Client: A methionine in one of the target's loops sits amid the side chains of my minibinder. The target is a YbjN domain-containing protein from Prevotella, possibly just one domain of it.

Target sequence: MDKRSMVISVLEDMGYQPRVDSDGDVLFRFQMKHLYVLATQQEETPFLVVMLPQFYEMSEGEEIKVLTLCNKLTREVRLAKIYIDTNLTEVTASCEFFYSDEASLRLQLEHSLVILGRVRSAFRQALVEFEE

Starting design: QSIIERLASGEEQEAVQQIVDSLQEGRKPKATPEQLELAAEYLDEVANGDPEVLEALEFDPEDVAEARELVERLRR

In silico complex, binder last:
Amino acid sequence: MDKRSMVISVLEDMGYQPRVDSDGDVLFRFQMKHLYVLATQQEETPFLVVMLPQFYEMSEGEEIKVLTLCNKLTREVRLAKIYIDTNLTEVTASCEFFYSDEASLRLQLEHSLVILGRVRSAFRQALVEFEE
Amino acid sequence: QSIIERLASGEEQEAVQQIVDSLQEGRKPKATPEQLELAAEYLDEVANGDPEVLEALEFDPEDVAEARELVERLRR
Repeated sequence: MDKRSMVISVLEDMGYQPRVDSDGDVLFRFQMKHLYVLATQQEETPFLVVMLPQFYEMSEGEEIKVLTLCNKLTREVRLAKIYIDTNLTEVTASCEFFYSDEASLRLQLEHSLVILGRVRSAFRQALVEFEE
Repeated sequence: QSIIERLASGEEQEAVQQIVDSLQEGRKPKATPEQLELAAEYLDEVANGDPEVLEALEFDPEDVAEARELVERLRR
């Protein structure tokens, strides 16, 4: 079973409704959020990225503040990267992991969902605290 | 155990998920009245449920606010 098919199978077993996007990556809804699993790159490597894309849109002039918050949260939130795109427009978070089999893939995916489910709220709270 | 697992099973869960996706995309969902009511119950429980339960299920405040907007739209 290839990597993408395994991801789809695991997500379906977890009760989600994944679909393949035009780039061949896996899109699904977790709570009210849409997440991606980047399953097309390095298909032979047992490595996956789960991504919560573009959850905060930057205003002009916010670059230093947002970079500071991204750096802070990447240090504080275990196993997550929080970053802006190269165009300096929006904040994204991702969890990356290796797996050895379908069972470990499921476990890592479950952990990633818990982490990514909390990142947006953590970012909003840090934003509020920064302005105090 | 998710909110939808408590409210629905099998094909009903799939229908509710597809209704929510339609609403998030700004489309009118195509579903039976029973399926629409299940989707409304799901969204209402997210929008108005116990905060401790919602936090434990990993719903954040923006999820809750969105669910509230969607249930209002669905009931219009």

Consultant: That is the target's Met32, in a site that also includes positively charged Arg29, Lys33, Arg118, Arg120 and Arg124. All structures and outcomes here are computed, so experiments could tell a different story.

Client: The binder's Glu62, in helix 5, forms salt bridges with the target's Arg120 and Arg124. How would you describe the impact of Glu62→Ala?

Consultant: Strongly negative, the predictions say. No credible binding arrangement emerges, probably because alanine has neither the reach nor the charge to hold those arginines.

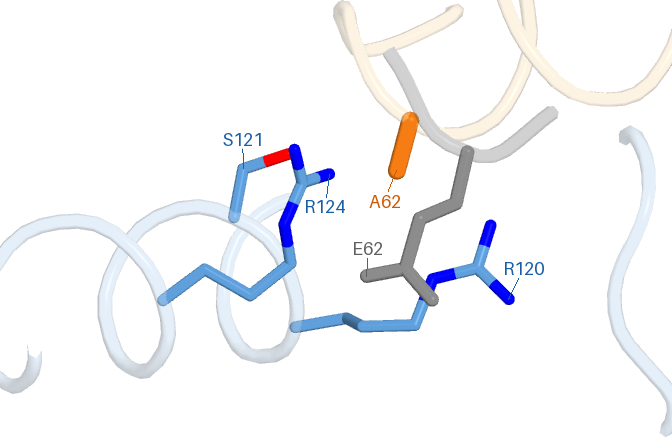
Glu62→Ala beside target Arg120, Ser121 and Arg124, with the old side chain gray, the new one orange and target residues blue. Dashes in these pictures mark polar contacts in a single prediction; some don't hold up in repeat predictions, and the text doesn't count them.

Client: Binder Leu70, in the same helix, grazes target Met32. If we introduce Leu70→Ile, should we expect improvement?

Consultant: No, expect a decline. Isoleucine grazes Met32 too, so the contacts offer no explanation. Its branch near the backbone may suit the helix less well.

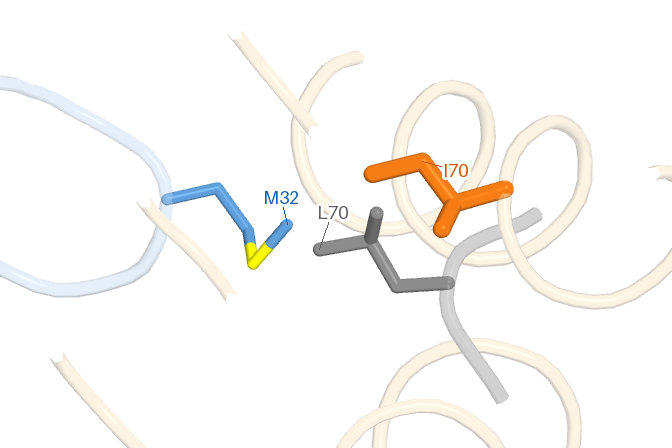
Leu70→Ile near target Met32.

Client: Also in helix 5, Asp63 lies against target Met32 and pairs with Lys33 and Arg120. Can I order Asp63→Leu without worrying about losing binding?

Consultant: No, predicted binding drops sharply, and the complex cannot be placed reliably. Leucine might suit the methionine, but it presumably leaves the neighboring positive charges uncompensated.

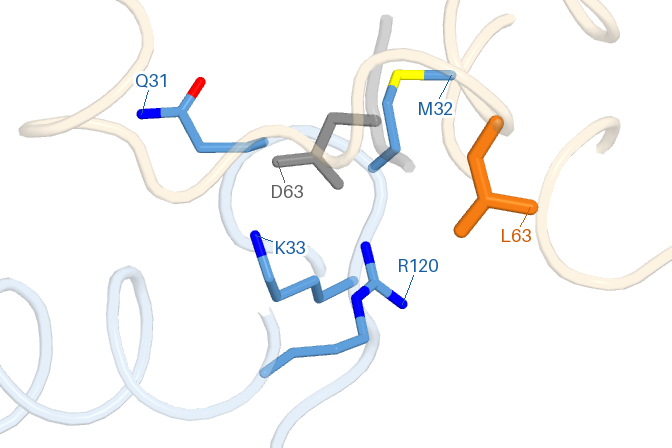
Asp63→Leu overlaid on the earlier pose, with target Gln31, Met32, Lys33 and Arg120.

Client: In helix 2, the binder's Gln17 touches the target's own Gln17 and hydrogen-bonds to its Arg29. Characterise the outcome of Gln17→Asp.

Consultant: Improved binding is predicted. Aspartate keeps the glutamine contact and forms a salt bridge with Arg29, and that added charge attraction is the likely benefit. This variant becomes the working design.

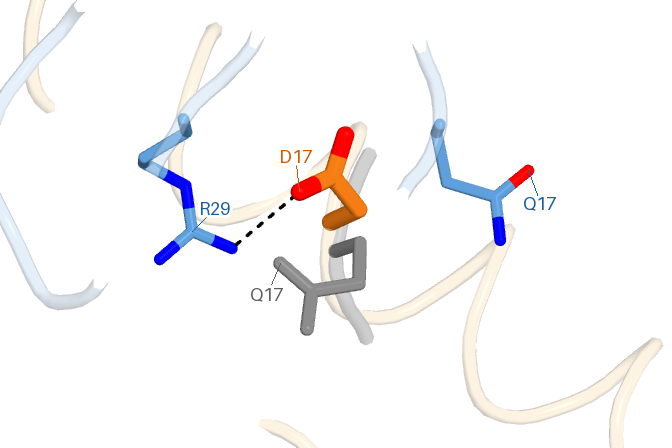
Binder Gln17→Asp with target Gln17 and Arg29.

Client: Our Ala67, in helix 5, just brushes target Met32. What is the impact of Ala67→Glu?

Consultant: Very negative in the model, with no dependable pose. A larger side chain may not fit here, even one whose charge complements the wider site.

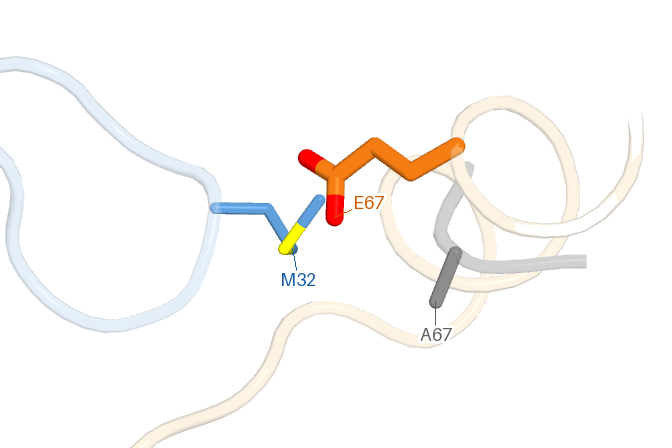
Ala67→Glu overlaid on the earlier pose, near target Met32.

Client: Our Gln24, in helix 2, hydrogen-bonds to the backbone of target Met32. Should we expect Gln24→Glu to help?

Consultant: No, expect no meaningful change. Glutamate trades that bond for a salt bridge with target Arg29. Our Asp17 now merely rests against Arg29, losing its own bridge and its contact with target Gln17. The gains and losses seem to cancel, and Gln24 stays.

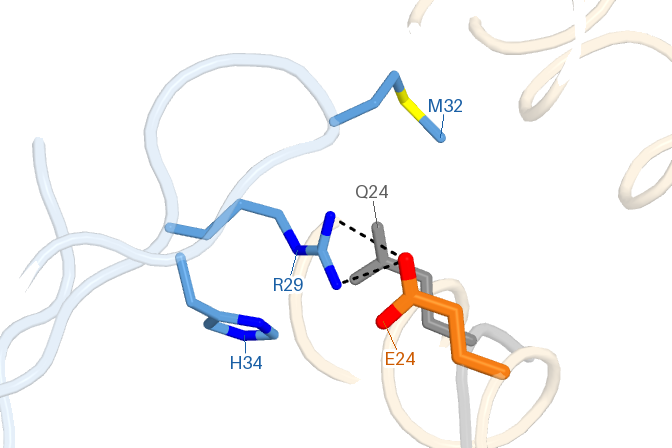
Gln24→Glu with target Arg29, Met32 and His34.

Client: Our loop residue Glu58 contacts target Phe30, Val114 and Arg118, forming a salt bridge with the arginine. Can I safely order Glu58→Lys?

Consultant: No, binding is expected to drop. Lysine retains only the Val114 contact, though our Phe59 now reaches target Met32. Facing Arg118 with a like charge probably costs more than that adds.

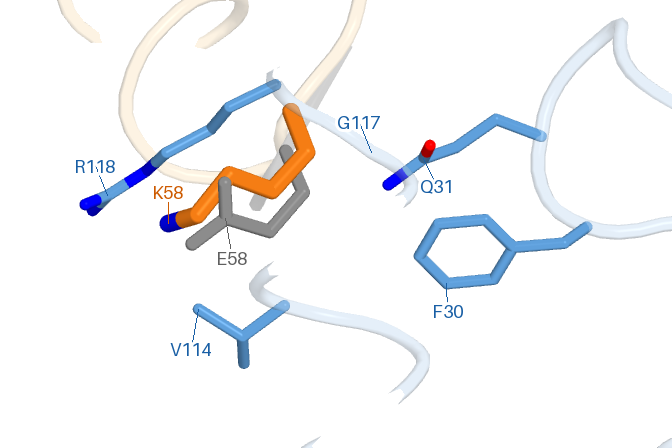
Glu58→Lys with target Phe30, Gln31, Val114, Gly117 and Arg118.

Client: Our Glu14, in helix 2, rests against target Gln17. Characterise Glu14→Leu.

Consultant: Impaired binding, by prediction. The binder shifts, with leucine against target Gly15 and Tyr16. Our Gln13 gains contact with target Gln31, and our Asp17 with Arg29 and Phe30. However, Asp17 leaves target Gln17, and the salt bridges from Asp17 to Arg29 and from our Asp21 to Arg19 break. A hydrophobic residue here may draw the helix away from its polar partners.

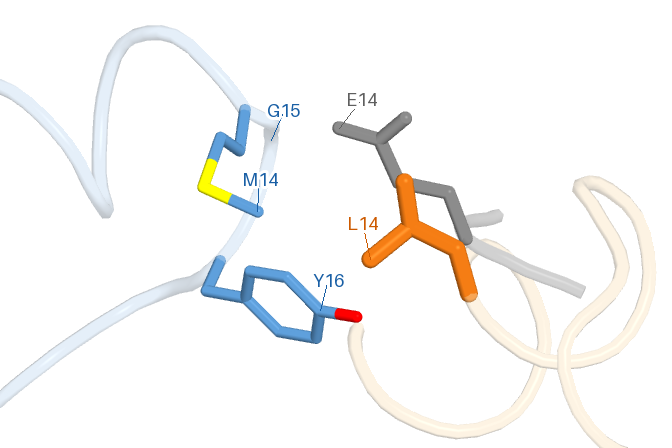
Glu14→Leu with target Met14, Gly15 and Tyr16, the old binder overlaid on the new pose.

Client: With Asp17 in place, our Glu62 still bridges target Arg120 and Arg124. How would you describe Glu62→Ala in this background?

Consultant: Again strongly negative, with no trustworthy predicted complex. The charge pair gained on helix 2 apparently cannot make up for those lost here.

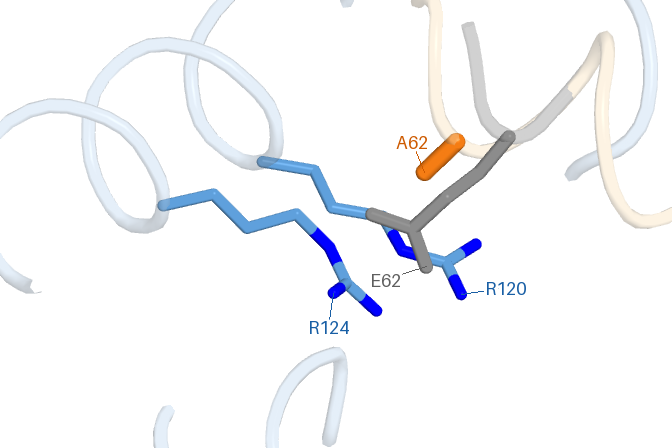
Glu62→Ala facing target Arg120 and Arg124.

Client: Our Asp60, in the loop before helix 5, forms salt bridges with target Lys33 and Arg120. Would Asp60→Gly improve things?

Consultant: No, expect a steep decline. The model finds no convincing fit. Glycine removes the charge and may also loosen the loop.

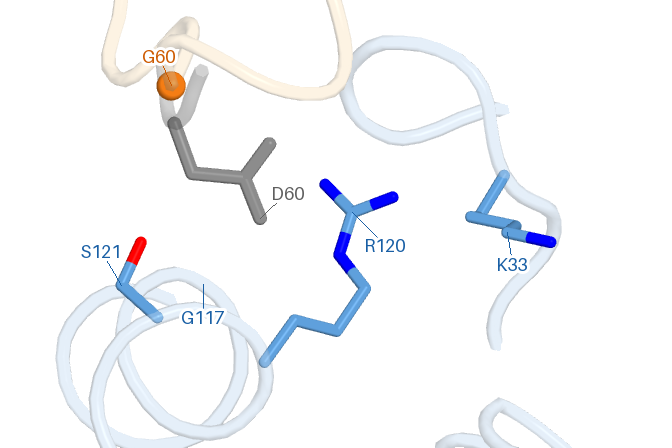
Asp60→Gly with target Lys33, Gly117, Arg120 and Ser121.

Client: Can I order Asp60→Ser, putting a hydroxyl opposite that same lysine and arginine, without losing binding?

Consultant: No, predicted binding falls heavily, again without a reliable pose. Serine is polar and less flexible than glycine, so the missing negative charge is the likelier explanation for both results.

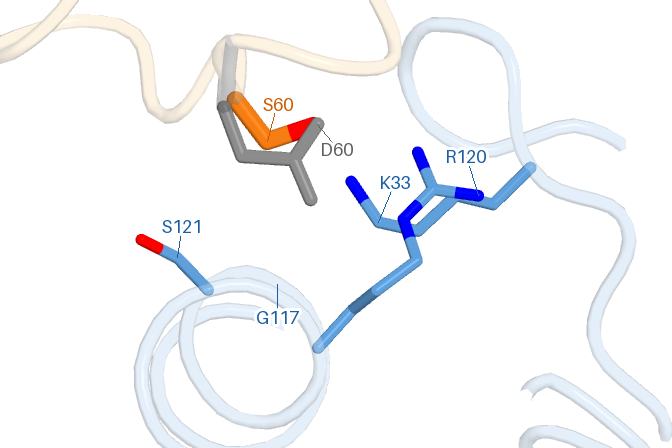
Asp60→Ser overlaid on the earlier pose, with target Lys33, Gly117, Arg120 and Ser121.

Client: Our Glu25, in helix 2, lies at the fringe of target Arg19. Characterise Glu25→Lys.

Consultant: Severely impaired predicted binding, with the binder's placement uncertain. So light a contact hardly explains this, but charge acts over a distance, and the positive surface may repel lysine.

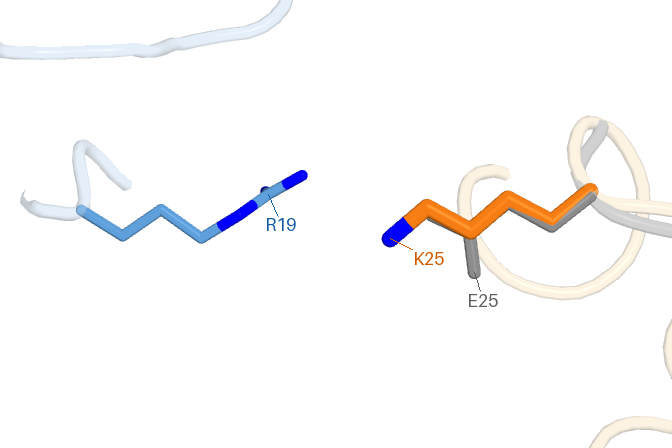
Glu25→Lys overlaid on the earlier pose, near target Arg19.

Client: Back to our Gln24 and its hydrogen bond to the target's Met32 backbone. What impact does Gln24→Arg have?

Consultant: A large predicted loss, and no well-defined complex. Since glutamate is tolerated, I suspect arginine's bulk or its positive charge beside target Arg29.

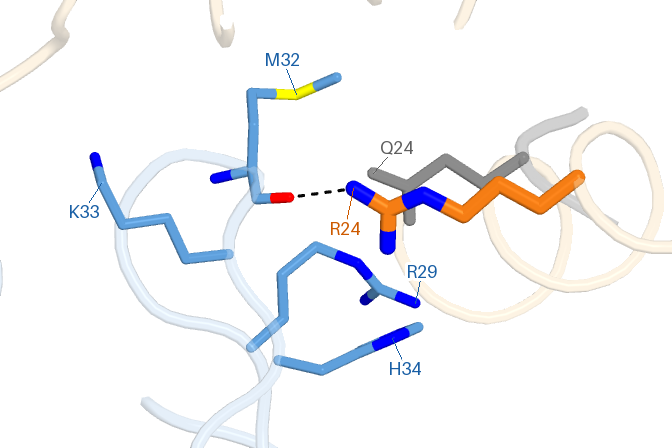
Gln24→Arg with target Arg29, Met32, Lys33 and His34.

Client: Our Leu43, in helix 3, touches target Met32 only lightly in the working design. Should we expect a gain from Leu43→Ile?

Consultant: No, expect a major decline, with no credible docking. That faint contact doesn't account for it. Leucine's shape may matter to the binder's own helix packing.

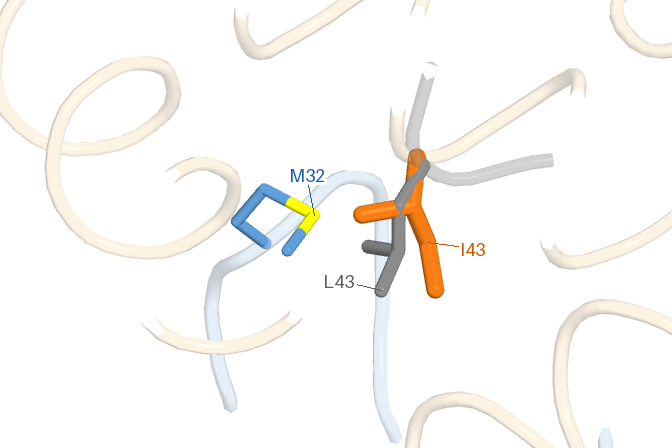
Leu43→Ile near target Met32.

Client: Returning to our Glu14, against target Gln17, can I order Glu14→Met without concern?

Consultant: No, modelled binding drops a long way. The binder adopts a different pose, its new methionine against the target's Met14 and Tyr16. As with leucine, a greasy side chain seems to encourage a less favorable placement.

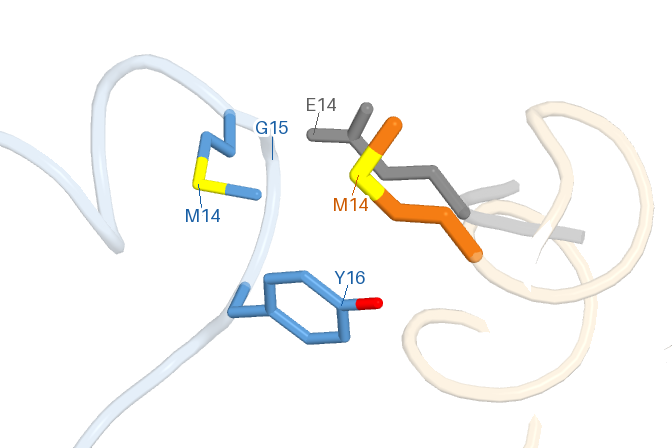
Binder Glu14→Met with target Met14, Gly15 and Tyr16, the old binder overlaid on the new pose.

Client: Characterise Ala67→Phe, where our alanine skims target Met32.

Consultant: Greatly impaired binding is predicted, with no dependable arrangement. Aromatic rings often pair well with methionine, but this result and the glutamate one together suggest a lack of room.

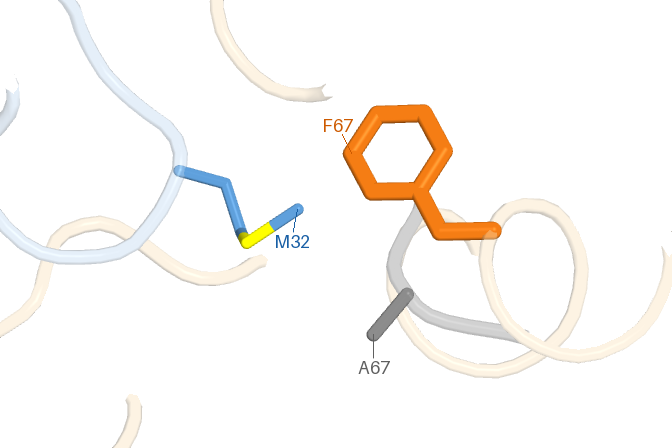
Ala67→Phe overlaid on the earlier pose, near target Met32.

Client: Our Gln13, in helix 2, scarcely reaches target Gly15. How would you describe the impact of Gln13→Arg?

Consultant: Positive, according to the predictions. Arginine hydrogen-bonds to the Gly15 backbone and lies against target Tyr16. Our Asp17 leaves target Gln17 and nestles against Arg29, our Gln24 gains a hydrogen bond to Arg29, and our Phe59 meets Met32. Arginine's length probably lets it grip this uncharged patch. This is now the working design.

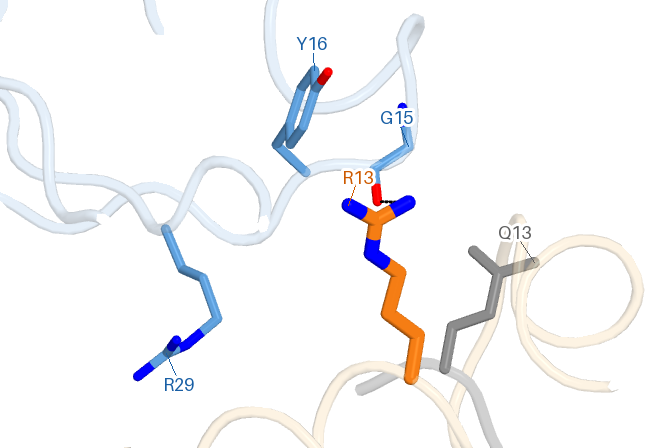
Gln13→Arg with target Gly15, Tyr16 and Arg29.

Client: Our Glu66, in helix 5, sits against target Met32. If we introduce Glu66→Tyr, should the binder improve?

Consultant: No, expect a large decline. Tyrosine still contacts Met32, but our Val20 no longer does. Our Arg13 loses its bond to target Gly15, and Asp17 its snug contact with Arg29. The ring may nudge the binder out of position, and losing a negative charge could contribute.

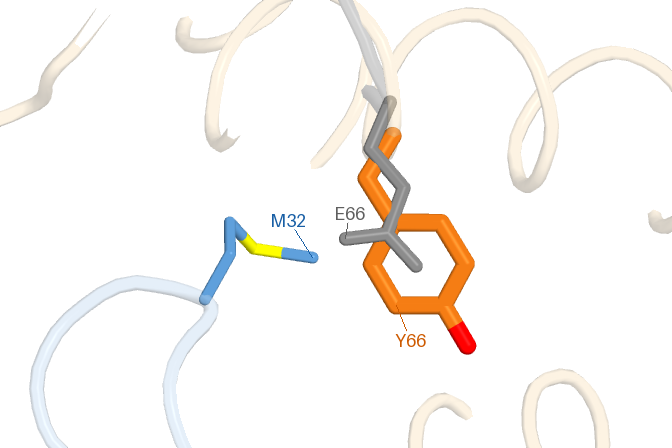
Glu66→Tyr against target Met32.

Client: Our Leu43 now sits firmly against target Met32. Can I order Leu43→Arg and keep binding?

Consultant: No, predicted binding falls steeply, leaving no reliable pose. Arginine brings charge into a hydrophobic contact, and the isoleucine result suggests that shape matters here too.

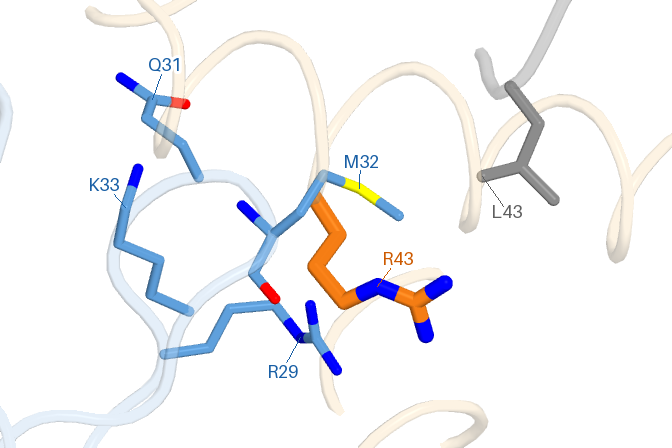
Leu43→Arg overlaid on the earlier pose, with target Arg29, Gln31, Met32 and Lys33.

Client: Which design is best overall?

Consultant: The one carrying Gln17→Asp and Gln13→Arg. It is predicted to bind far better than the start, with a confidently modelled interface.

Final design: QSIIERLASGEEREAVDQIVDSLQEGRKPKATPEQLELAAEYLDEVANGDPEVLEALEFDPEDVAEARELVERLRR

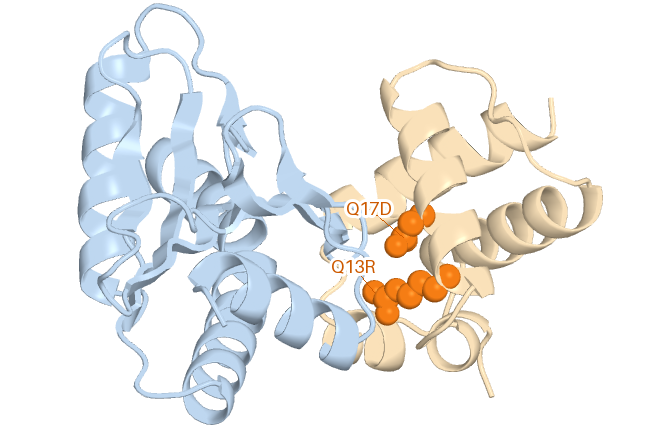
The final complex, with the target pale blue, the binder pale orange and the substituted side chains as orange spheres.

Client: What does this target want from a binder?

Consultant: The predictions favor acidic side chains facing its positive ones. The binder's Asp60, Glu62 and Asp63 hold the target's Lys33, Arg120 and Arg124 cluster, Glu58 pairs with Arg118, and Asp17 and Asp21 pair with Arg29. Around target Met32, they favor keeping the binder's Val20, Leu43, Phe59, Glu66 and Leu70, with a small alanine at 67 and glutamine or glutamate at 24. Arginine suits binder position 13, where it reaches the target's Gly15 backbone and Tyr16.

They disfavor neutralizing the acidic cluster, placing positive charge at binder positions 24, 25, 43 or 58, and replacing Glu14 with a hydrophobic residue. Near the target's methionine, they argue against added bulk and even against swapping leucine for isoleucine.